The target is the exosporium leader peptide from Bacillus: MNNCKNNGLSAVPCPVPQTSVTPILQGPPGPPGPPGPGAIESAFRANKTTVQPITAITVETVIFEDELFDFNNEYDGSTTFVPKQEGVYQINSNIVFAPNTGDSYFVRFNMVINGVVVATDLSSNNIATTSFTLATIYGLNPGDNVNIQIFSSVGGTAAFLTGQESSSFSAARFPFTSPIP

The starting design is a 71-residue minibinder: DELQEIKDLFREVYQELRSEISEKQYKKMKKFFEENGLFELALEASKNWPEEEKRRLLRSMMRNYVKVRGN

Predicted starting complex, target first:
């Protein structure tokens, strides 16, 4: 009986059981059409939903726990996006960092691919809670490990915004068919 | 050079903190900073700062290192 509306990530249909030809009672929306030949939909978004302690003077990987969608099963549910297709990707992330101290501090908020920093938001001379954002377009190969790392000169927490302003990690593949140069 | 300046300030700040940081801890911390590029990061984060602010940053980094990795 219970067909729950699908926010793109749930497979639960919400039917009213039908014993006759009555239409209408709430099957889920029909699926999107299949991807075109040689292209599979590739996108994910995960929100941060827990405050994460950050140890001073330590590189730490940021955890984004609440997977909203993952069309090609490429996000591990914790930290890491692993594309299954070569392509050009839009990759975004944001967090809030709250220091445990009133001292000035710096944070380096990094996008990391296979252990190599490829994009950075460095903010120095901070005193209070500060936000960090990364957005880049980047060529990825199948099996690349993409994650978000933070280094802070002081201890604190990786925190989050909620609702529509949620702190997140996301990526989507462009529909280009040209080889990456 | 600027990287050597940061390393020199690091040593000077250690001298100020000898009651808090043992020589054994200092040697471990210095090695950790060298191996993890933390002198370069400190330089980048404090670019164009007055020397006293660079010292303050380094002092904070050293105290937090010891707090986290002590011994």
């Amino acid at each position: 009986m219970n067909n729950c509306k699908n926010n793109g990530l749930s497979a639960v249909p919400c039917p009213v059981p039908q014993t006759s030809v009555t239409p209408i009672l709430q099957g889920p929306p029909g699926p999107p059409g299949p991807p075109g030949p040689g292209a599979i939909e590739s996108a994910f978004r995960a929100n941060k939903t827990t405050v994460q302690p950050i140890t001073a003077i330590t590189v730490e990987t940021v955890i984004f726990e609440d997977e909203l969608f993952d069309f090609n099963n490429e996000y591990d549910g914790s930290t890491t996006f692993v594309p299954k297709q070569e392509g050009v990707y839009q990759i975004n992330s944001n967090i809030v960092f709250a220091p445990n101290t009133g001292d000035s501090y710096f944070v380096r908020f990094n996008m990391v691919i296979n252990g190599v920093v490829v994009a950075t938001d460095l903010s120095s001379n901070n005193i209070a809670t500060t936000s960090f954002t990364l957005a880049t377009i980047y060529g990825l190969n199948p099996g690349d490990n993409v994650n978000i790392q933070i280094f802070s000169s002081v201890g604190g927490t990786a925190a989050f915004l909620t609702g529509q302003e949620s702190s997140s990690f996301s990526a989507a593949r462009f529909p280009f068919t040209s080889p990456i140069p | 050079d600027e990287l050597q300046e940061i390393k020199d300030l690091f040593r000077e700040v250690y001298q100020e903190l000898r009651s808090e940081i043992s020589e054994k801890q200092y040697k471990k911390m210095k090695k950790f900073f060298e191996e993890n590029g933390l002198f370069e990061l400190a330089l980048e984060a404090s670019k164009n700062w007055p020397e006293e602010e660079k010292r303050r940053l380094l002092r904070s980094m050293m105290r937090n290192y010891v707090k986290v990795r002590g011994n």

The site on the target combines strands and loops. The strands present two aromatic rings, Phe106 and Phe151, along with Arg108, Leu122, Ser124 and Asn125. The binder covers this surface mainly with helix 3 and the loop that follows it. Its helix 4 runs from target Phe106 toward the loops bearing Ser153 and the stretch from Thr55 to Thr58.

All structures and binding outcomes here are computational estimates, and none has been measured. Each mutant is built on and compared with the baseline, meaning the best design so far.

## Mutant 1: M61F and R69H

In binder helix 4, Met61 rests against target Ile57 and Phe106, while Arg69 hydrogen-bonds to Thr58 and the backbone of Ile57. The double mutant underperforms in silico and is dropped. It has no reliably predicted placement on the target. A rigid ring may fit poorly where flexible methionine sat, but this pair cannot show which substitution is responsible.

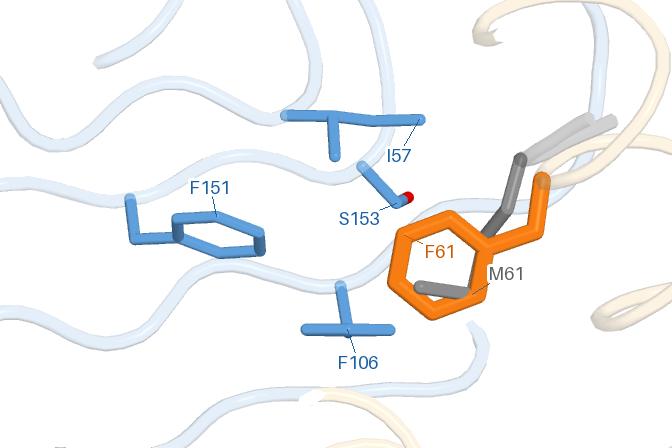
M61F, with the old side chain in gray, the new one in orange, and target Ile57, Phe106, Phe151 and Ser153 in blue. Here and below, any dashes link polar atoms that lie close in one sampled model; only those that persist from model to model count as bonds in the text.

## Mutant 2: A45K

Binder Ala45, in helix 3, touches target Phe106 and hydrogen-bonds through its backbone to Ser124. Lysine here is computed to be strongly unfavorable, so alanine stays. The bound arrangement becomes uncertain. Probably the helix lies so close to the target that a long, charged side chain has no room.

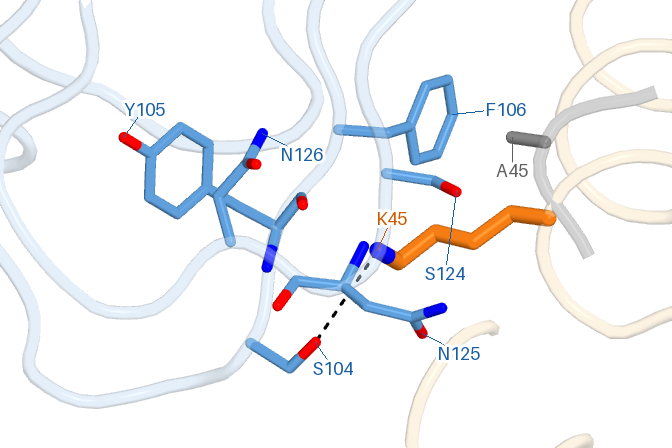
A45K beside target Phe106, Ser124 and Asn125.

## Mutant 3: Y65S

Tyr65 in binder helix 4 leans on target Ile57. With serine in its place, the design underperforms in silico, and the baseline stands. No dependable complex emerges, but serine is likely too small and polar to cover a hydrophobic side chain as the ring does.

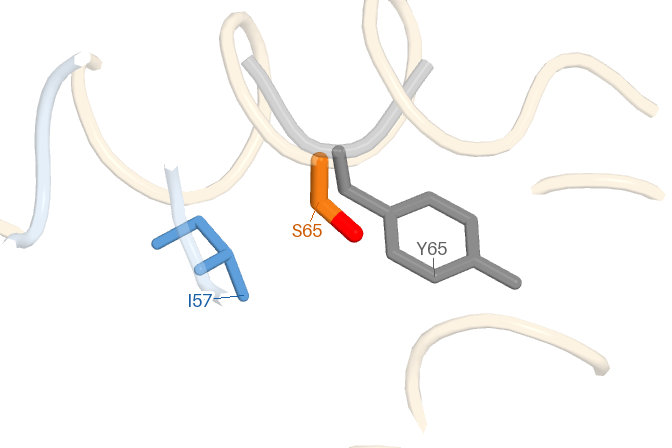
Y65S next to target Ile57.

## Mutant 4: L41P and N64Q

Leu41 in binder helix 3 contacts target Phe106, Arg108 and Phe151. Asn64 in helix 4 touches target Ala56 and hydrogen-bonds to the Ser153 backbone. The combination is computed to be unfavorable and is not kept. Its contacts cannot be assigned with confidence. Proline is a natural suspect because it lacks the amide hydrogen a helix needs, though its effect is not isolated.

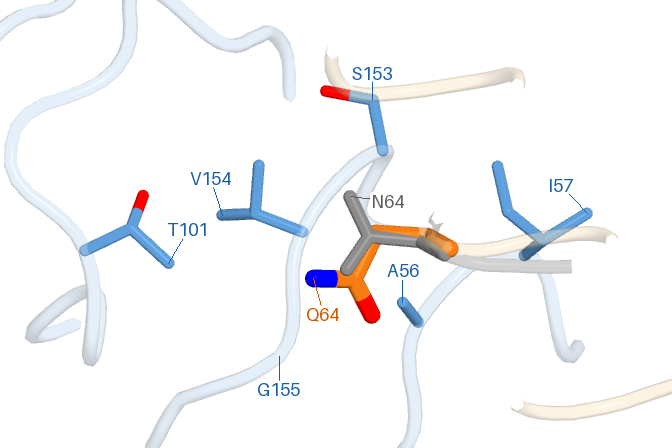
N64Q among target Ala56, Ser153 and Val154.

## Mutant 5: L57E

Binder Leu57, in helix 4, lies against target Phe106. The glutamate mutant underperforms in silico, leaving the baseline unchanged. Its position on the target is unresolved. A plausible cause is the cost of stripping water from a carboxylate to set it against a nonpolar ring.

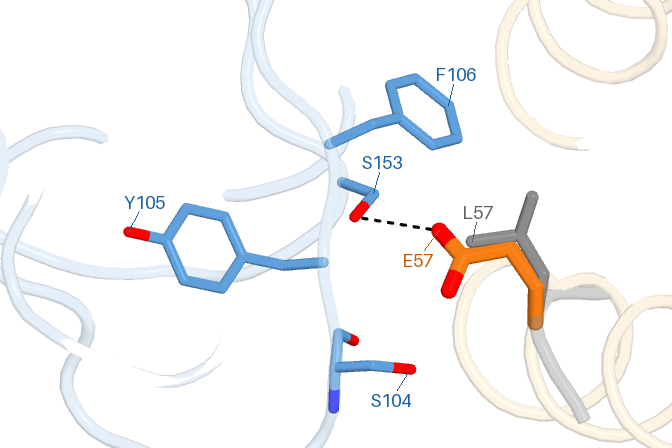
L57E with target Ser104, Tyr105, Phe106 and Ser153.

## Mutant 6: L41M

This substitution changes only binder Leu41, the helix 3 residue that meets target Phe106, Arg108 and Phe151. Methionine outperforms leucine in silico by a wide margin, and L41M enters the baseline. Met41 touches the same residues, so the contacts alone do not explain the gain. Its unbranched, flexible chain and polarizable sulfur may fit the aromatic rings more closely.

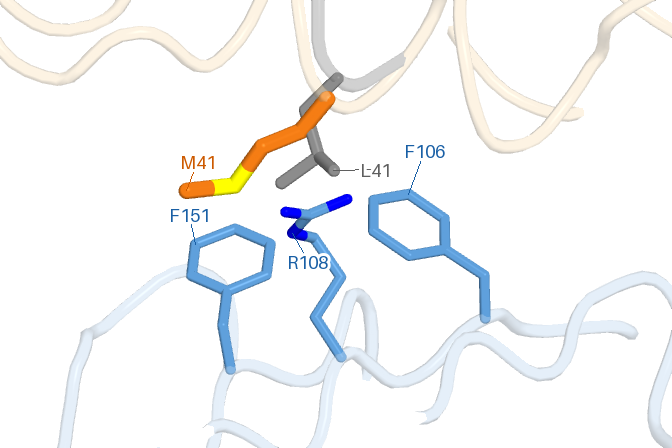
L41M against target Phe106, Arg108 and Phe151.

## Mutant 7: R69H

Near the end of helix 4, binder Arg69 hydrogen-bonds to target Thr58 and the Ile57 backbone. On its own, R69H is computed to be favorable, and it is carried forward. His69 preserves those bonds and also presses against Ile57, suggesting that a compact ring serves both the polar and nonpolar parts of this loop. In hindsight, M61F is the likelier problem in mutant 1, although the baseline differs.

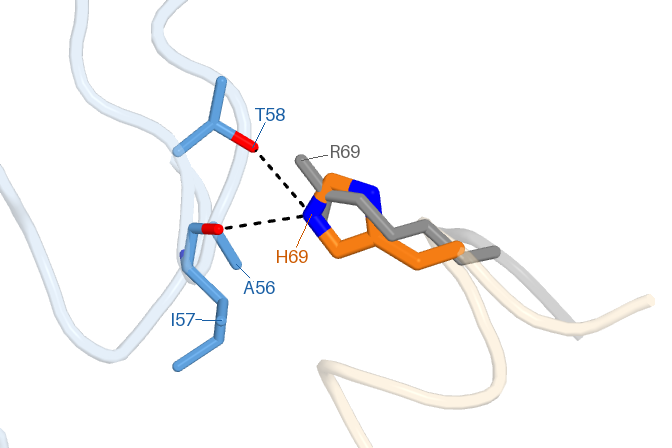
R69H beside target Ala56, Ile57 and Thr58.

## Mutant 8: H69A

Alanine now replaces binder His69, which engages target Ile57 and Thr58. This mutant underperforms heavily in silico, so histidine is retained. Ala69 makes no lasting contact, and a new one between binder Phe32 and target Ile57 does not compensate. Position 69 appears to need a side chain that can reach the loop and hydrogen-bond to it.

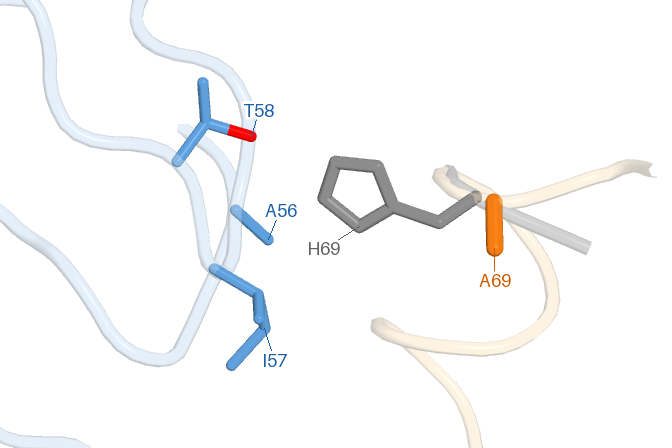
H69A with target Ala56, Ile57 and Thr58.

## Mutant 9: M41E and R56K

Binder Met41 sits against target Phe106, Arg108 and Phe151, whereas Arg56 in helix 4 has no consistent target partner. Together the substitutions are computed to be very unfavorable, and both are discarded. Glu41 forms a salt bridge with Arg108 and still touches Phe106, but loses Phe151. Lys56 remains unengaged, and binder Ser60 gains a hydrogen bond to target Asp103. The likely lesson, with the caution that two residues change, is that new polar contacts need not repay lost hydrophobic packing.

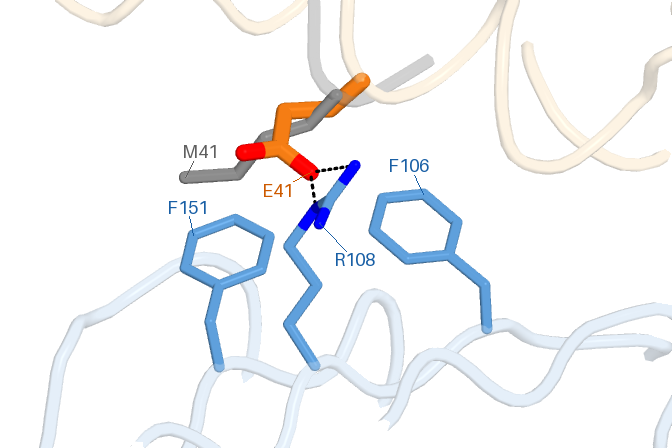
M41E facing target Phe106, Arg108 and Phe151.

## Mutant 10: E44P and L57M

In the current baseline, Glu44 of binder helix 3 forms a salt bridge with target Arg108, and Leu57 contacts target Phe106. In silico, the mutant greatly underperforms and is set aside. No trustworthy binding geometry is predicted. Proline removes the charge and may distort the helix, but methionine could also contribute.

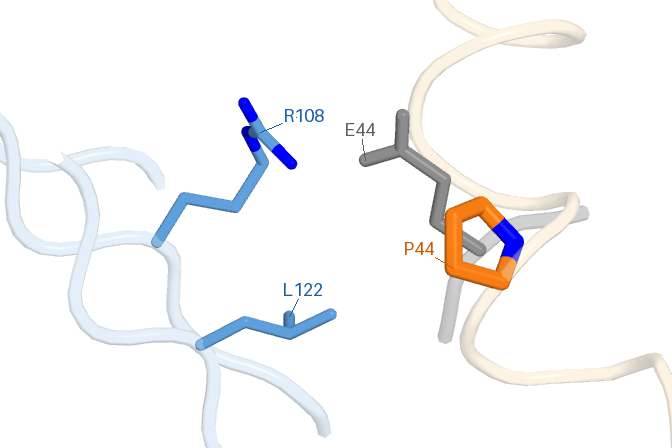
E44P, laid onto the earlier design's pose, with target Arg108 and Leu122.

## Mutant 11: K54R and M62Q

Neither Lys54 nor Met62, both in binder helix 4, touches the target consistently. The pair outperforms the baseline in silico, and both substitutions are kept. Arg54 and Gln62 also lack stable target contacts, though binder Ser60 gains a hydrogen bond to target Asp103. That bond appears in mutant 9 too, so it is no guarantee of improvement. An indirect effect on the helix is possible, but the contacts leave the cause open.

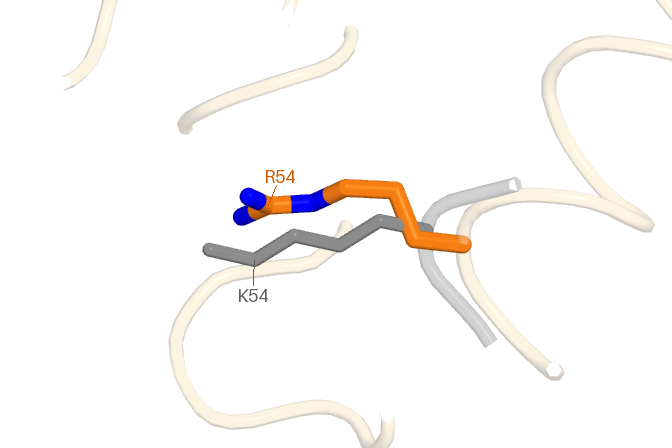
K54R, with no target residue near enough to be drawn.

## Mutant 12: L57Q and V68R

Along binder helix 4, Leu57 meets target Phe106 and Val68 meets target Thr55. Changing both is computed to be highly unfavorable, and the baseline holds. The prediction settles on no clear complex. Each substitution puts a polar group at a nonpolar contact, and L57Q echoes L57E, but their effects cannot be separated.

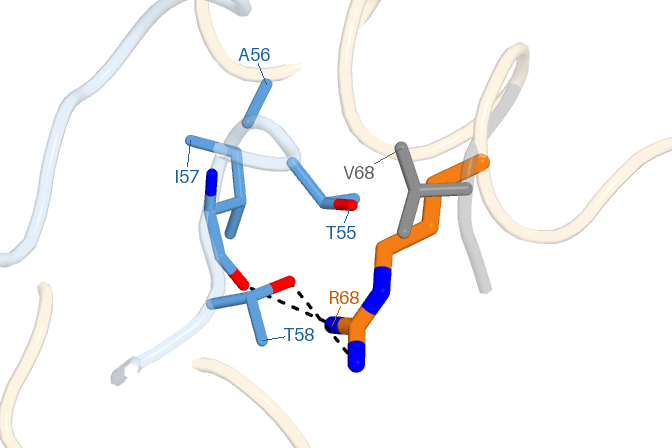
V68R near target Thr55, Ala56, Ile57 and Thr58.

## Mutant 13: S60N and V68M

Binder Ser60 hydrogen-bonds to target Asp103, and Val68, two helical turns later, rests on target Thr55. This mutant underperforms sharply in silico and is not adopted. How it would sit on the target is unclear. Both new side chains are larger, so crowding at either position is possible.

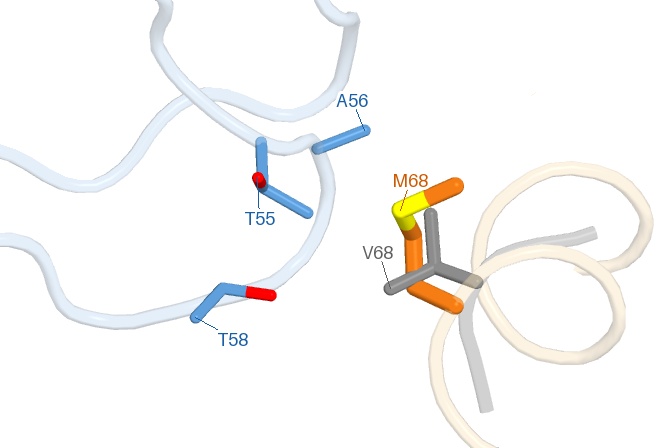
V68M alongside target Thr55, Ala56 and Thr58.

## Mutant 14: A45M and N64K

Binder Ala45 contacts target Phe106 and Ser124, while Asn64 contacts target Ala56 and Ser153. The computed effect is strongly unfavorable, so neither substitution is kept. There is no reliable structure to inspect. The result agrees with A45K in suggesting little space at position 45, although Lys64 may share the blame.

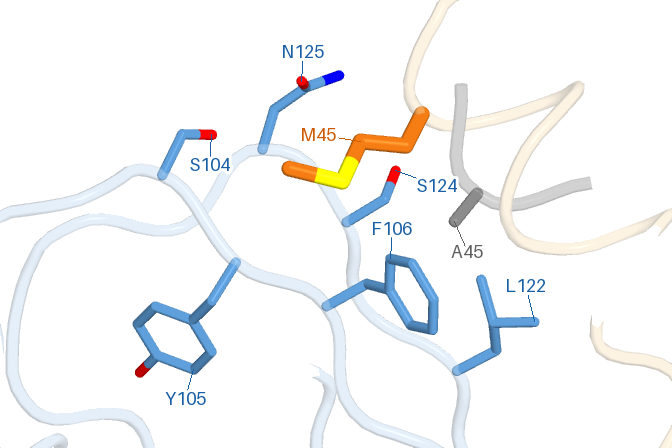
A45M among target Phe106, Leu122, Ser124 and Asn125.

## Mutant 15: L38I and N64Q

Leu38 in binder helix 3 touches target Phe151. Binder Asn64 lies against target Ala56 and hydrogen-bonds to the Ser153 backbone. The mutant outperforms in silico and becomes the baseline. Ile38 keeps the Phe151 contact, while Gln64 gives up the hydrogen bond and rests on both Ala56 and Val154. Binder Phe33, in helix 2, now reaches target Ile57. Broader packing may explain the gain, but neither substitution can be credited alone. Since Gln64 is tolerated here, proline looks more clearly like the liability in mutant 4.

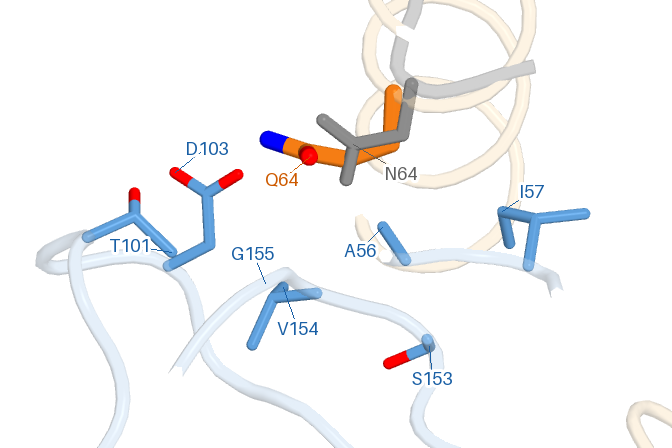
N64Q with target Ala56, Ile57, Ser153 and Val154.

## The final design and what the target asks for

The best design overall carries L38I, L41M, K54R, M62Q, N64Q and R69H: DELQEIKDLFREVYQELRSEISEKQYKKMKKFFEENGIFEMALEASKNWPEEERRRLLRSMQRQYVKVHGN

It far outperforms the starting design in silico, and its interface is predicted with confidence.

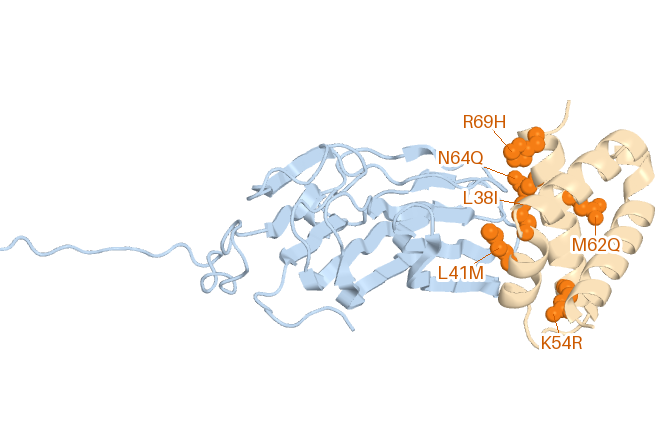
The final complex, with the target in pale blue, the binder in pale orange, and side chains that differ from the start as orange spheres.

The predictions favor a hydrophobic binder surface over target Phe106 and Phe151: methionine at 41, isoleucine or leucine at 38, leucine at 57, methionine at 61 and a small alanine at 45. Around it, binder Glu44 pairs with target Arg108, Trp49 covers target Ser124 and Asn125, and Ser60 hydrogen-bonds to target Asp103.

At the target loop from Thr55 to Thr58, they favor a binder residue at 69 that both hydrogen-bonds and packs, as histidine does. They also support keeping Tyr65 and, on evidence from paired substitutions only, Val68 and Gln64. Arg54 and Gln62 are favored as a pair without directly contacting the target.

The predictions argue against a long side chain at 45, a negative charge at 57, and shrinking 65 or 69 to a very small residue. With less certainty, they also discourage proline in helix 3, an aromatic ring at 61, larger residues at 60 or 68, and trading the hydrophobic fit at 41 for a salt bridge.